Nanobody variants against a Bacillales post-transcriptional regulator

Target, a post-transcriptional regulator from Bacillales: MKITYEEIYLHVLPALESKKSEFEVYRYKKVSEQDIWNFCITKKWKKKIVPEVPLHHIVNDILSISPAEFMTFEQIENSKTSNWFSEINQEELQLLLNPKKEVE

Starting nanobody, numbered sequentially along the chain: QVQLVESGGGLVQAGGSLRLSCAASGRTSSVDAYGWFRRAPGKEREFVATINWETIVTFYTDSVKGRFTISRDHAKNTVSLQMNSLRPEDTAVYYCAAAEITESGGRTRKTYYWGQGTRVTVSA

The predicted pose of the binder on its target:
């Protein structure tokens, strides 16, 4: 009964492909369907329970993304909340890989 | 905890492809994201790619974007890294990582789990 995020991604992939093609016209930095999906999940639908959203609303949201809106996200890039590993500094990494660790 | 075991490393010629796999076991239901790091000889470890377990949101370091693809198999609790168009500079030990965020007593703690690594050698 419950549709997963992965299933939704696959259902709306044609819309993501269409938006990718549109961005290529602007000679924008190379963009993938996954990049557009990442933007939607982390920024556009941040507060939404996506499996509960009607599919046609999801498609409309994807198709309505402006190049400026997307470029702003790409410049800010990789929300710290969405990339759990981006905040690991080299000292923390060494401690985790060499386990004489001090953990609170 | 969470145990991670990497496989699929090896020797490959430049331009070739290799697929790494990471099998997760233990208390995996609390893992929020998986990722890959690598350590080249004489260099610091660096981030390669990550995938959010539920939403499949992905991030890549710039040097591998377009060539590497991270994916997950929910049923098998595995994460894979498909590496295409390999270059000698991709030579490294590749580590699988898992991350979870735990809240207790109003505090947030980030816990990371690491595998032991699998070696990838790309010959010119």

All structures and binding effects were computed, not measured.

Step 1. With the replacement I101L in CDR3, the modelled interface deteriorated. Ile101 had rested against the target's Trp84, and the variant could not be placed reliably. Leucine is equally large and hydrophobic, so its different branching may have mattered. The starting design remained the current lead.

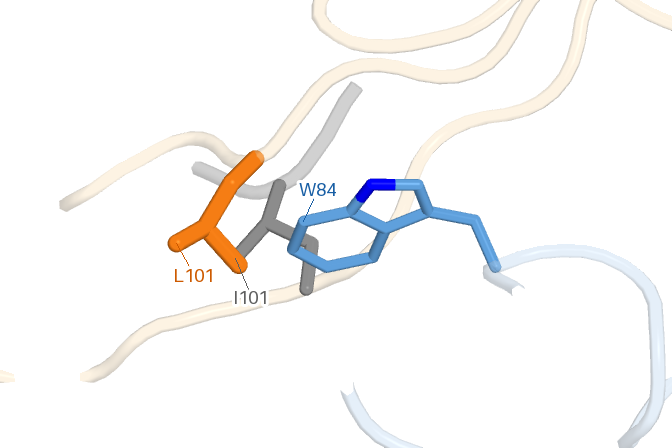
I101L beside target Trp84, overlaid on the earlier pose, with the old side chain gray, the new one orange and the target blue. Dashes in these pictures mark polar contacts in a single prediction; some don't hold up in repeat predictions, and the text doesn't count them.

Step 2. T55D, in CDR2, made the modelled interface deteriorate and was dropped. Thr55 had touched target Tyr5 and Ile41 and formed a backbone hydrogen bond with Trp37. No dependable pose emerged for aspartate, whose charge was probably costly to bury beside those largely nonpolar side chains.

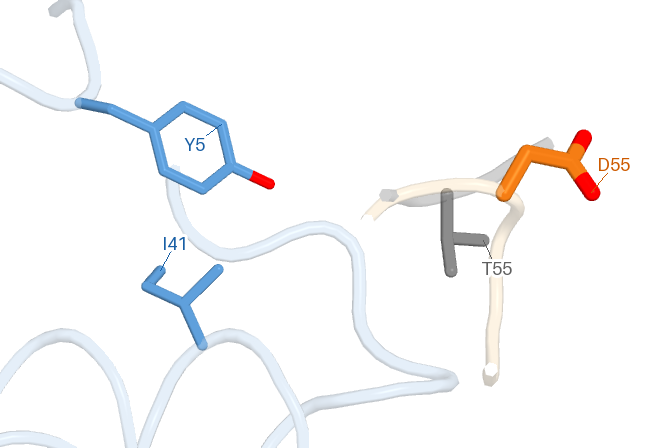
T55D with target Tyr5 and Ile41.

Step 3. V57Y followed, and the modelled interface deteriorated. Val57 of CDR2 had fitted against Asn38, Ile41 and Thr42 on a target helix. The variant's placement was uncertain, but a tyrosine ring may have been too bulky for that spot. Valine stayed.

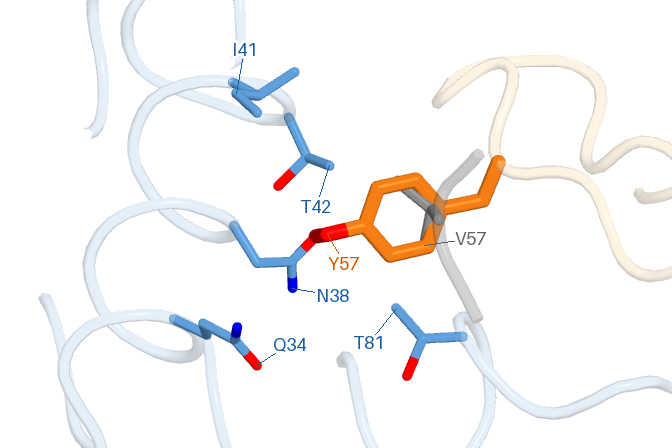
V57Y among target Gln34, Asn38, Ile41, Thr42 and Thr81.

Step 4. When I101L was paired with R109K in CDR3, the modelled interface deteriorated, and neither was kept. Arg109 had no stable partner, whereas Ile101 had met target Trp84. The variant lacked a trustworthy pose, as with Leu101 alone, so the conservative exchange at 109 evidently offered no rescue.

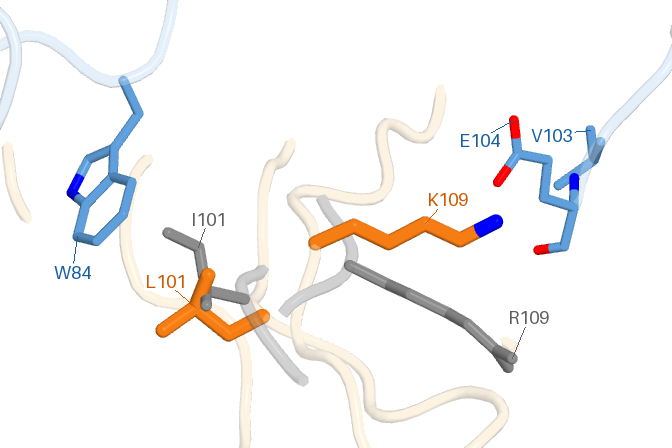
I101L and R109K overlaid on the earlier pose, with target Trp84, Val103 and Glu104.

Step 5. D32N, in CDR1, improved the modelled interface greatly and gave the new current lead. Asp32 had lain against target Trp84; Asn32 held no persistent contact, while framework Phe47 gained one with target Asn83. The contacts alone hardly explained so large a gain. Removing a negative charge beside the indole ring may have lowered the cost of shedding water there.

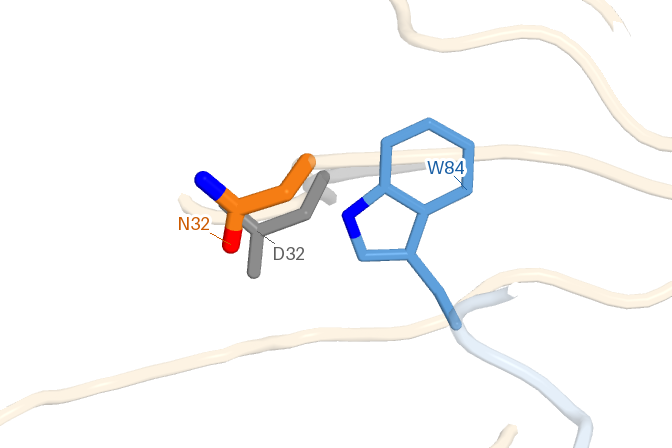
D32N next to target Trp84.

Step 6. T58V, A98K and Y112W were made together, and the modelled interface deteriorated sharply, leaving the current lead in place. Thr58 had touched target Gln34 and hydrogen-bonded to Asn38 through both backbone and side chain. Ala98 had grazed target Phe85, and Tyr112 had covered Phe85 and Ile88. With no reliable pose, the lost threonine hydroxyl, the added charge and the larger ring all remained possible causes.

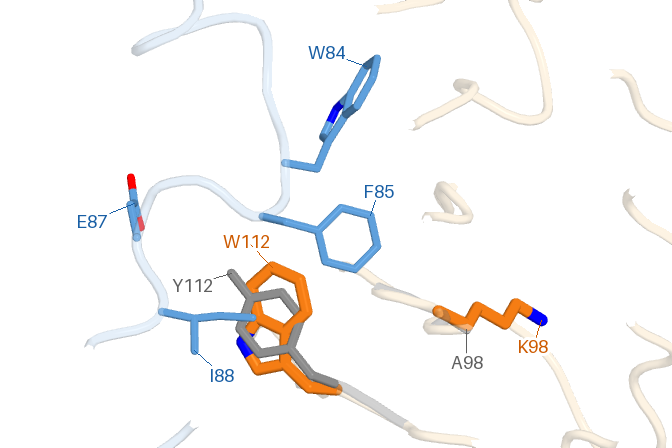
Y112W and A98K overlaid on the earlier pose, with target Trp84, Phe85, Glu87 and Ile88.

Step 7. F59L with K110V left the modelled interface essentially unchanged and was not adopted. Phe59's contact with target Asn83 disappeared, as did Lys110's salt bridge to target Glu87. The nanobody shifted, its Phe47 moving from Asn83 to Trp84 and its Ala33 leaving Trp84. The salt bridge seemed dispensable, at least in this pairing.

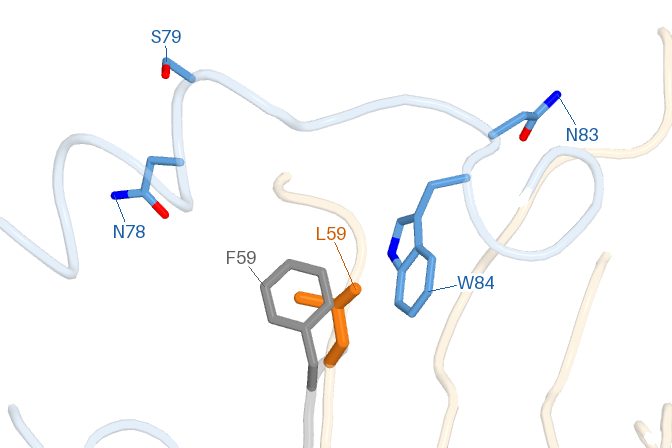
F59L near target Asn78, Ser79, Asn83 and Trp84.

Step 8. Combining F59L with A99V improved the modelled interface, and both entered the current lead. Leu59 in CDR2 reached target Ser79 as well as Asn83, which phenylalanine had already touched. Val99 in CDR3 kept alanine's contact with target Phe85 while offering the ring more nonpolar surface. Either could have contributed.

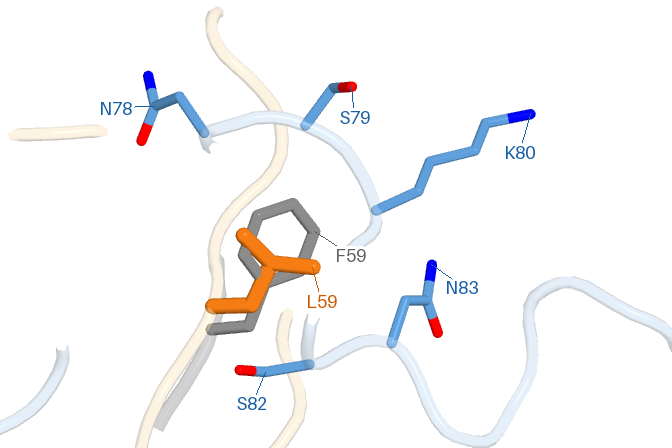
F59L with target Asn78, Ser79, Lys80, Ser82 and Asn83.

Step 9. After the reversal V99A, the modelled interface held level, and the current lead retained valine. Ala99 no longer made steady contact with target Phe85, at little apparent cost. This suggested that valine's extra bulk had not been the main source of the preceding gain.

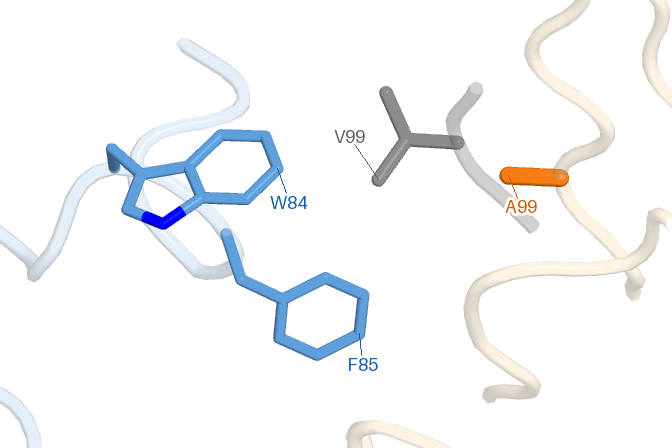
V99A beside target Trp84 and Phe85.

Step 10. Under E54K, T55I and A97Y, the modelled interface deteriorated severely, and all were discarded. Glu54 had leaned on target Tyr5, Thr55 on Tyr5 and Ile41, and Ala97 on Phe85. The variant had no credible placement. Charge reversal at 54, loss of the hydroxyl at 55 or crowding at 97 could each have been responsible.

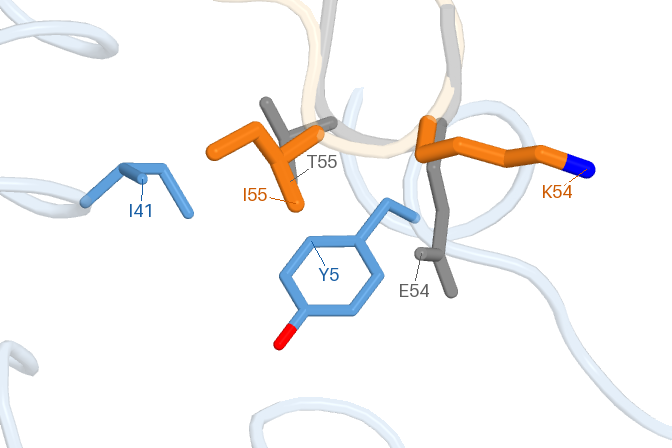
T55I and E54K with target Tyr5 and Ile41.

Step 11. N52D, in CDR2, made no appreciable difference to the modelled interface, so the current lead stood. Aspartate touched target Trp84 just as the similarly shaped asparagine had. Around that ring, the nanobody's Asn32 and Val99 came into contact and its Thr50 withdrew, with no clear net benefit.

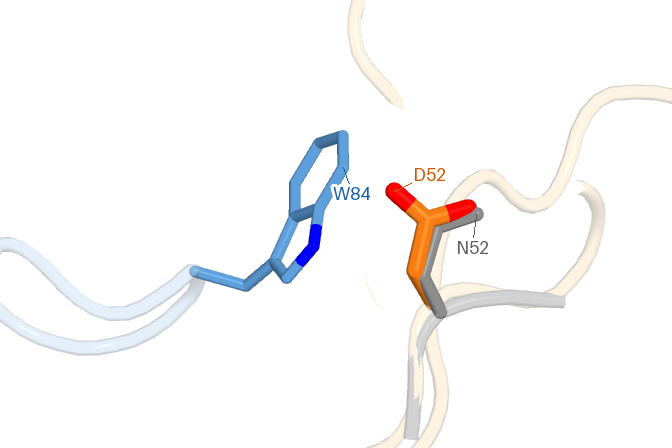
N52D next to target Trp84.

Step 12. N52D, L59F and I101V together improved the modelled interface, and the variant became the current lead. The restored Phe59 spread across target Asn78, Ser79, Ser82 and Asn83, where leucine had reached only Ser79 and Asn83. Asp52 and Val101 both stayed against target Trp84, which the nanobody's Asn32 and Val99 joined as Thr50 left. Framework Phe47 added target Phe85. Since N52D alone had been neutral, the broader ring at 59, the smaller side chain at 101 or the combination probably supplied the gain.

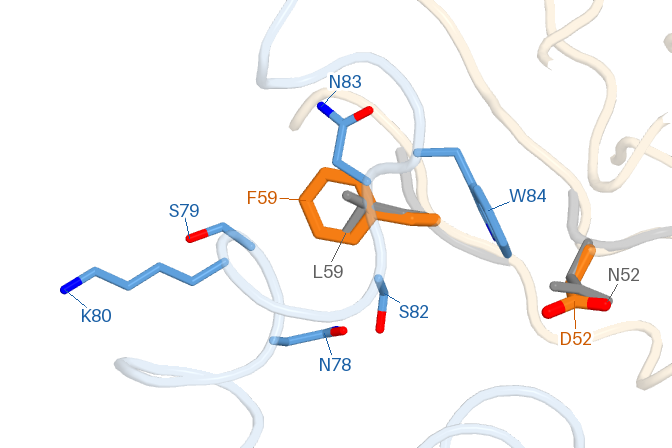
L59F and N52D with target Asn78, Ser79, Ser82, Asn83 and Trp84.

Step 13. The single replacement N32H caused the modelled interface to deteriorate steeply and was rejected. Histidine still touched target Trp84, but the nanobody moved: its Asp52 lost that residue, while Lys110 met it and Tyr112 hydrogen-bonded to its backbone. The larger imidazole may have forced a poorer fit around the tryptophan despite these new contacts.

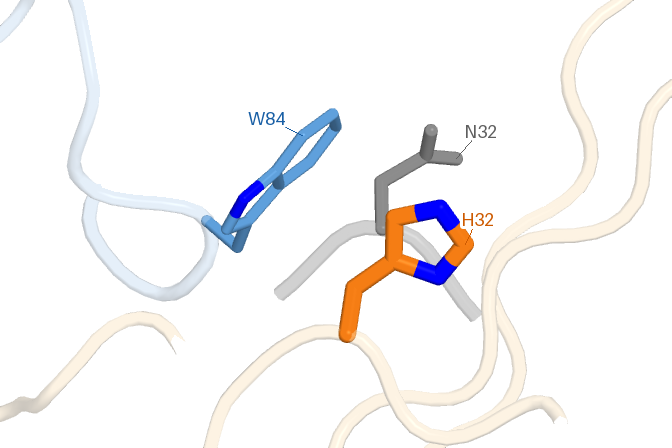
N32H beside target Trp84.

Step 14. With D52N, I56L and G105R, the modelled interface deteriorated heavily, and none was carried forward. Ile56 had nestled against target Tyr9 and Trp37; leucine met Glu6 instead, keeping the backbone hydrogen bond to Gln34. The nanobody's Phe59 also lost target Ser79 and Ser82. Position 52 still touched target Trp84, and 105 had no lasting partner before or after. Lost aromatic packing at 56 was a plausible cause, though it was not isolated.

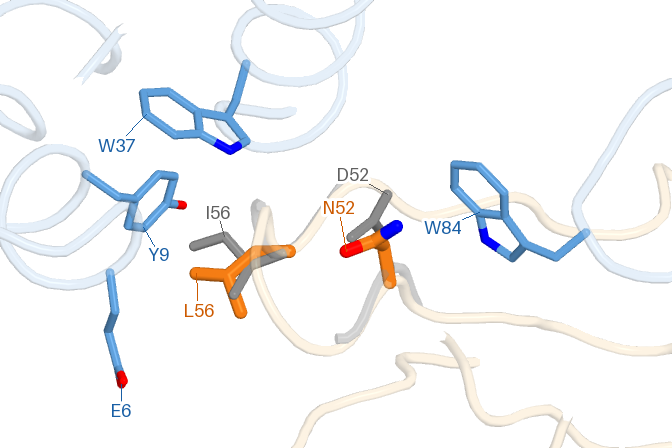
I56L and D52N with target Glu6, Tyr9, Trp37 and Trp84.

Step 15. Y34W, A97S and Y112K came next; the modelled interface deteriorated greatly, and the current lead was kept. Trp34 lacked tyrosine's glancing contact with target Phe85, and Ser97 lost alanine's packing on the same ring. Lys112 retained Phe85 but not target Ile88. As the pose moved, the nanobody's Asn32 and Asp52 left Trp84 and its Phe47 left Asn83. More polar residues at 97 and 112 probably suited this hydrophobic patch poorly, although the bulk at 34 could also have hurt.

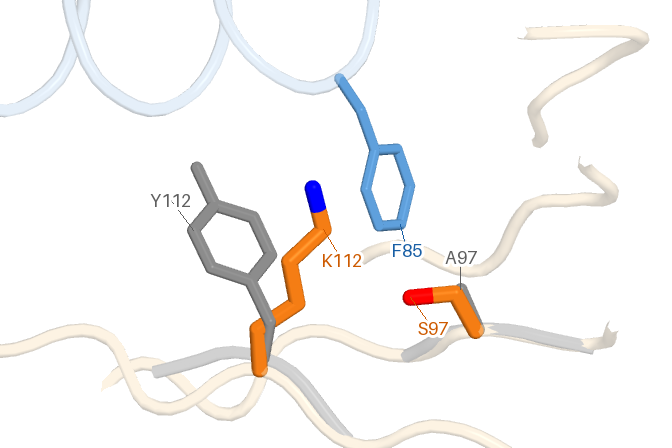
Y112K and A97S around target Phe85, with the earlier nanobody overlaid on the new pose.

Step 16. G35A plus A97K made the modelled interface deteriorate, and the pair was set aside. Ala35 pressed on target Phe85, which glycine had only brushed, and Lys97 still touched it. In the shifted pose, the nanobody's Ala33 also reached Phe85 and its Tyr112 hydrogen-bonded to the Trp84 backbone. However, its Phe47, Asp52 and Phe59 lost target Asn83, Trp84 and Ser82, respectively. Added volume near Phe85 may have displaced the target loop from its neighbours.

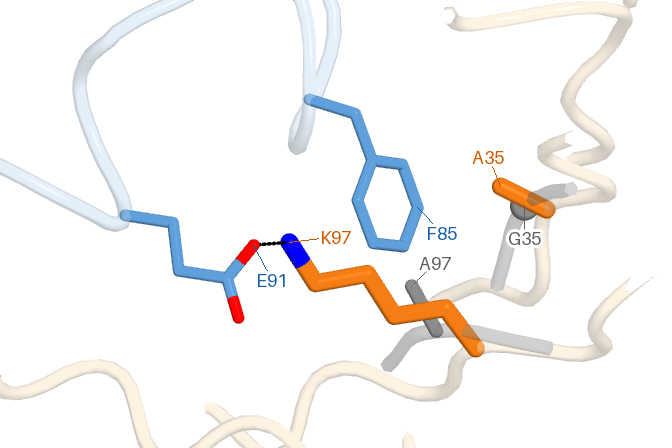
A97K and G35A with target Phe85 and Glu91.

Step 17. On introducing F59Y and Y112L, the modelled interface deteriorated, and neither was retained. Tyr59 kept target Asn83 but gave up Asn78, Ser79 and Ser82, perhaps because its hydroxyl was hard to accommodate. Leu112 preserved tyrosine's contacts with target Phe85 and Ile88, although framework Trp114 lost Ile88. The two effects could not be separated.

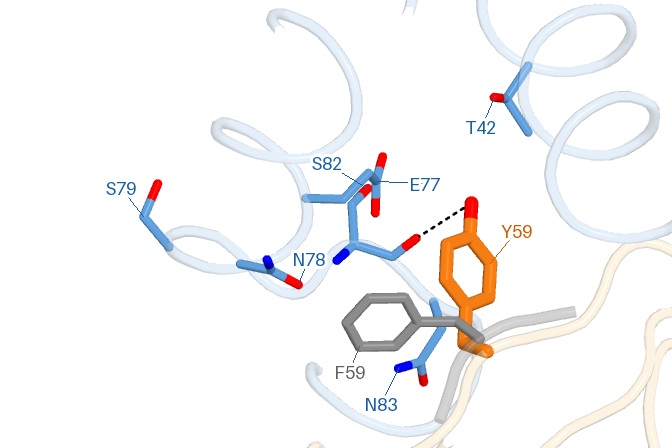
F59Y among target Thr42, Glu77, Asn78, Ser79, Ser82 and Asn83.

The best design overall came from step 12 and differed from the start by D32N, N52D, A99V and I101V. Its interface was predicted with confidence and ranked far above the starting one.

Final nanobody: QVQLVESGGGLVQAGGSLRLSCAASGRTSSVNAYGWFRRAPGKEREFVATIDWETIVTFYTDSVKGRFTISRDHAKNTVSLQMNSLRPEDTAVYYCAAVEVTESGGRTRKTYYWGQGTRVTVSA

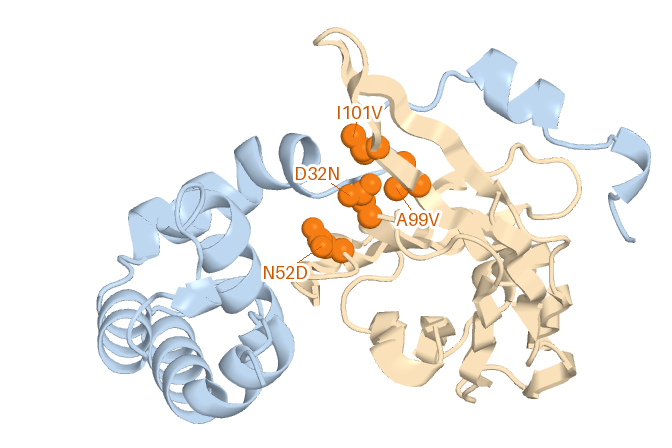
The final complex, with the target pale blue, the nanobody pale orange and side chains differing from the start as orange spheres.

The predictions favoured a binder that surrounded target Trp84 and Phe85 with compact side chains: Asn32, Val101 and aspartate or asparagine at 52 by the tryptophan, and Ala97 with valine or alanine at 99 by the phenylalanine. Neutral asparagine at 32 was the clearest single gain. The binder's aromatic Phe47, Phe59, Tyr112 and Trp114 extended this patch, with leucine also workable at 59. Against the target helices spanning Tyr5 to Tyr9 and Gln34 to Ile41, the predictions favoured the beta-branched CDR2 run of Thr55, Ile56, Val57 and Thr58, which combined close packing with hydrogen bonds. Single replacements argued against aspartate or histidine at 32, aspartate at 55, tyrosine at 57 and leucine at 101. Combined replacements warned, less certainly, against leucine at 56, bulky or polar residues at 97, and giving up Thr58 or Tyr112.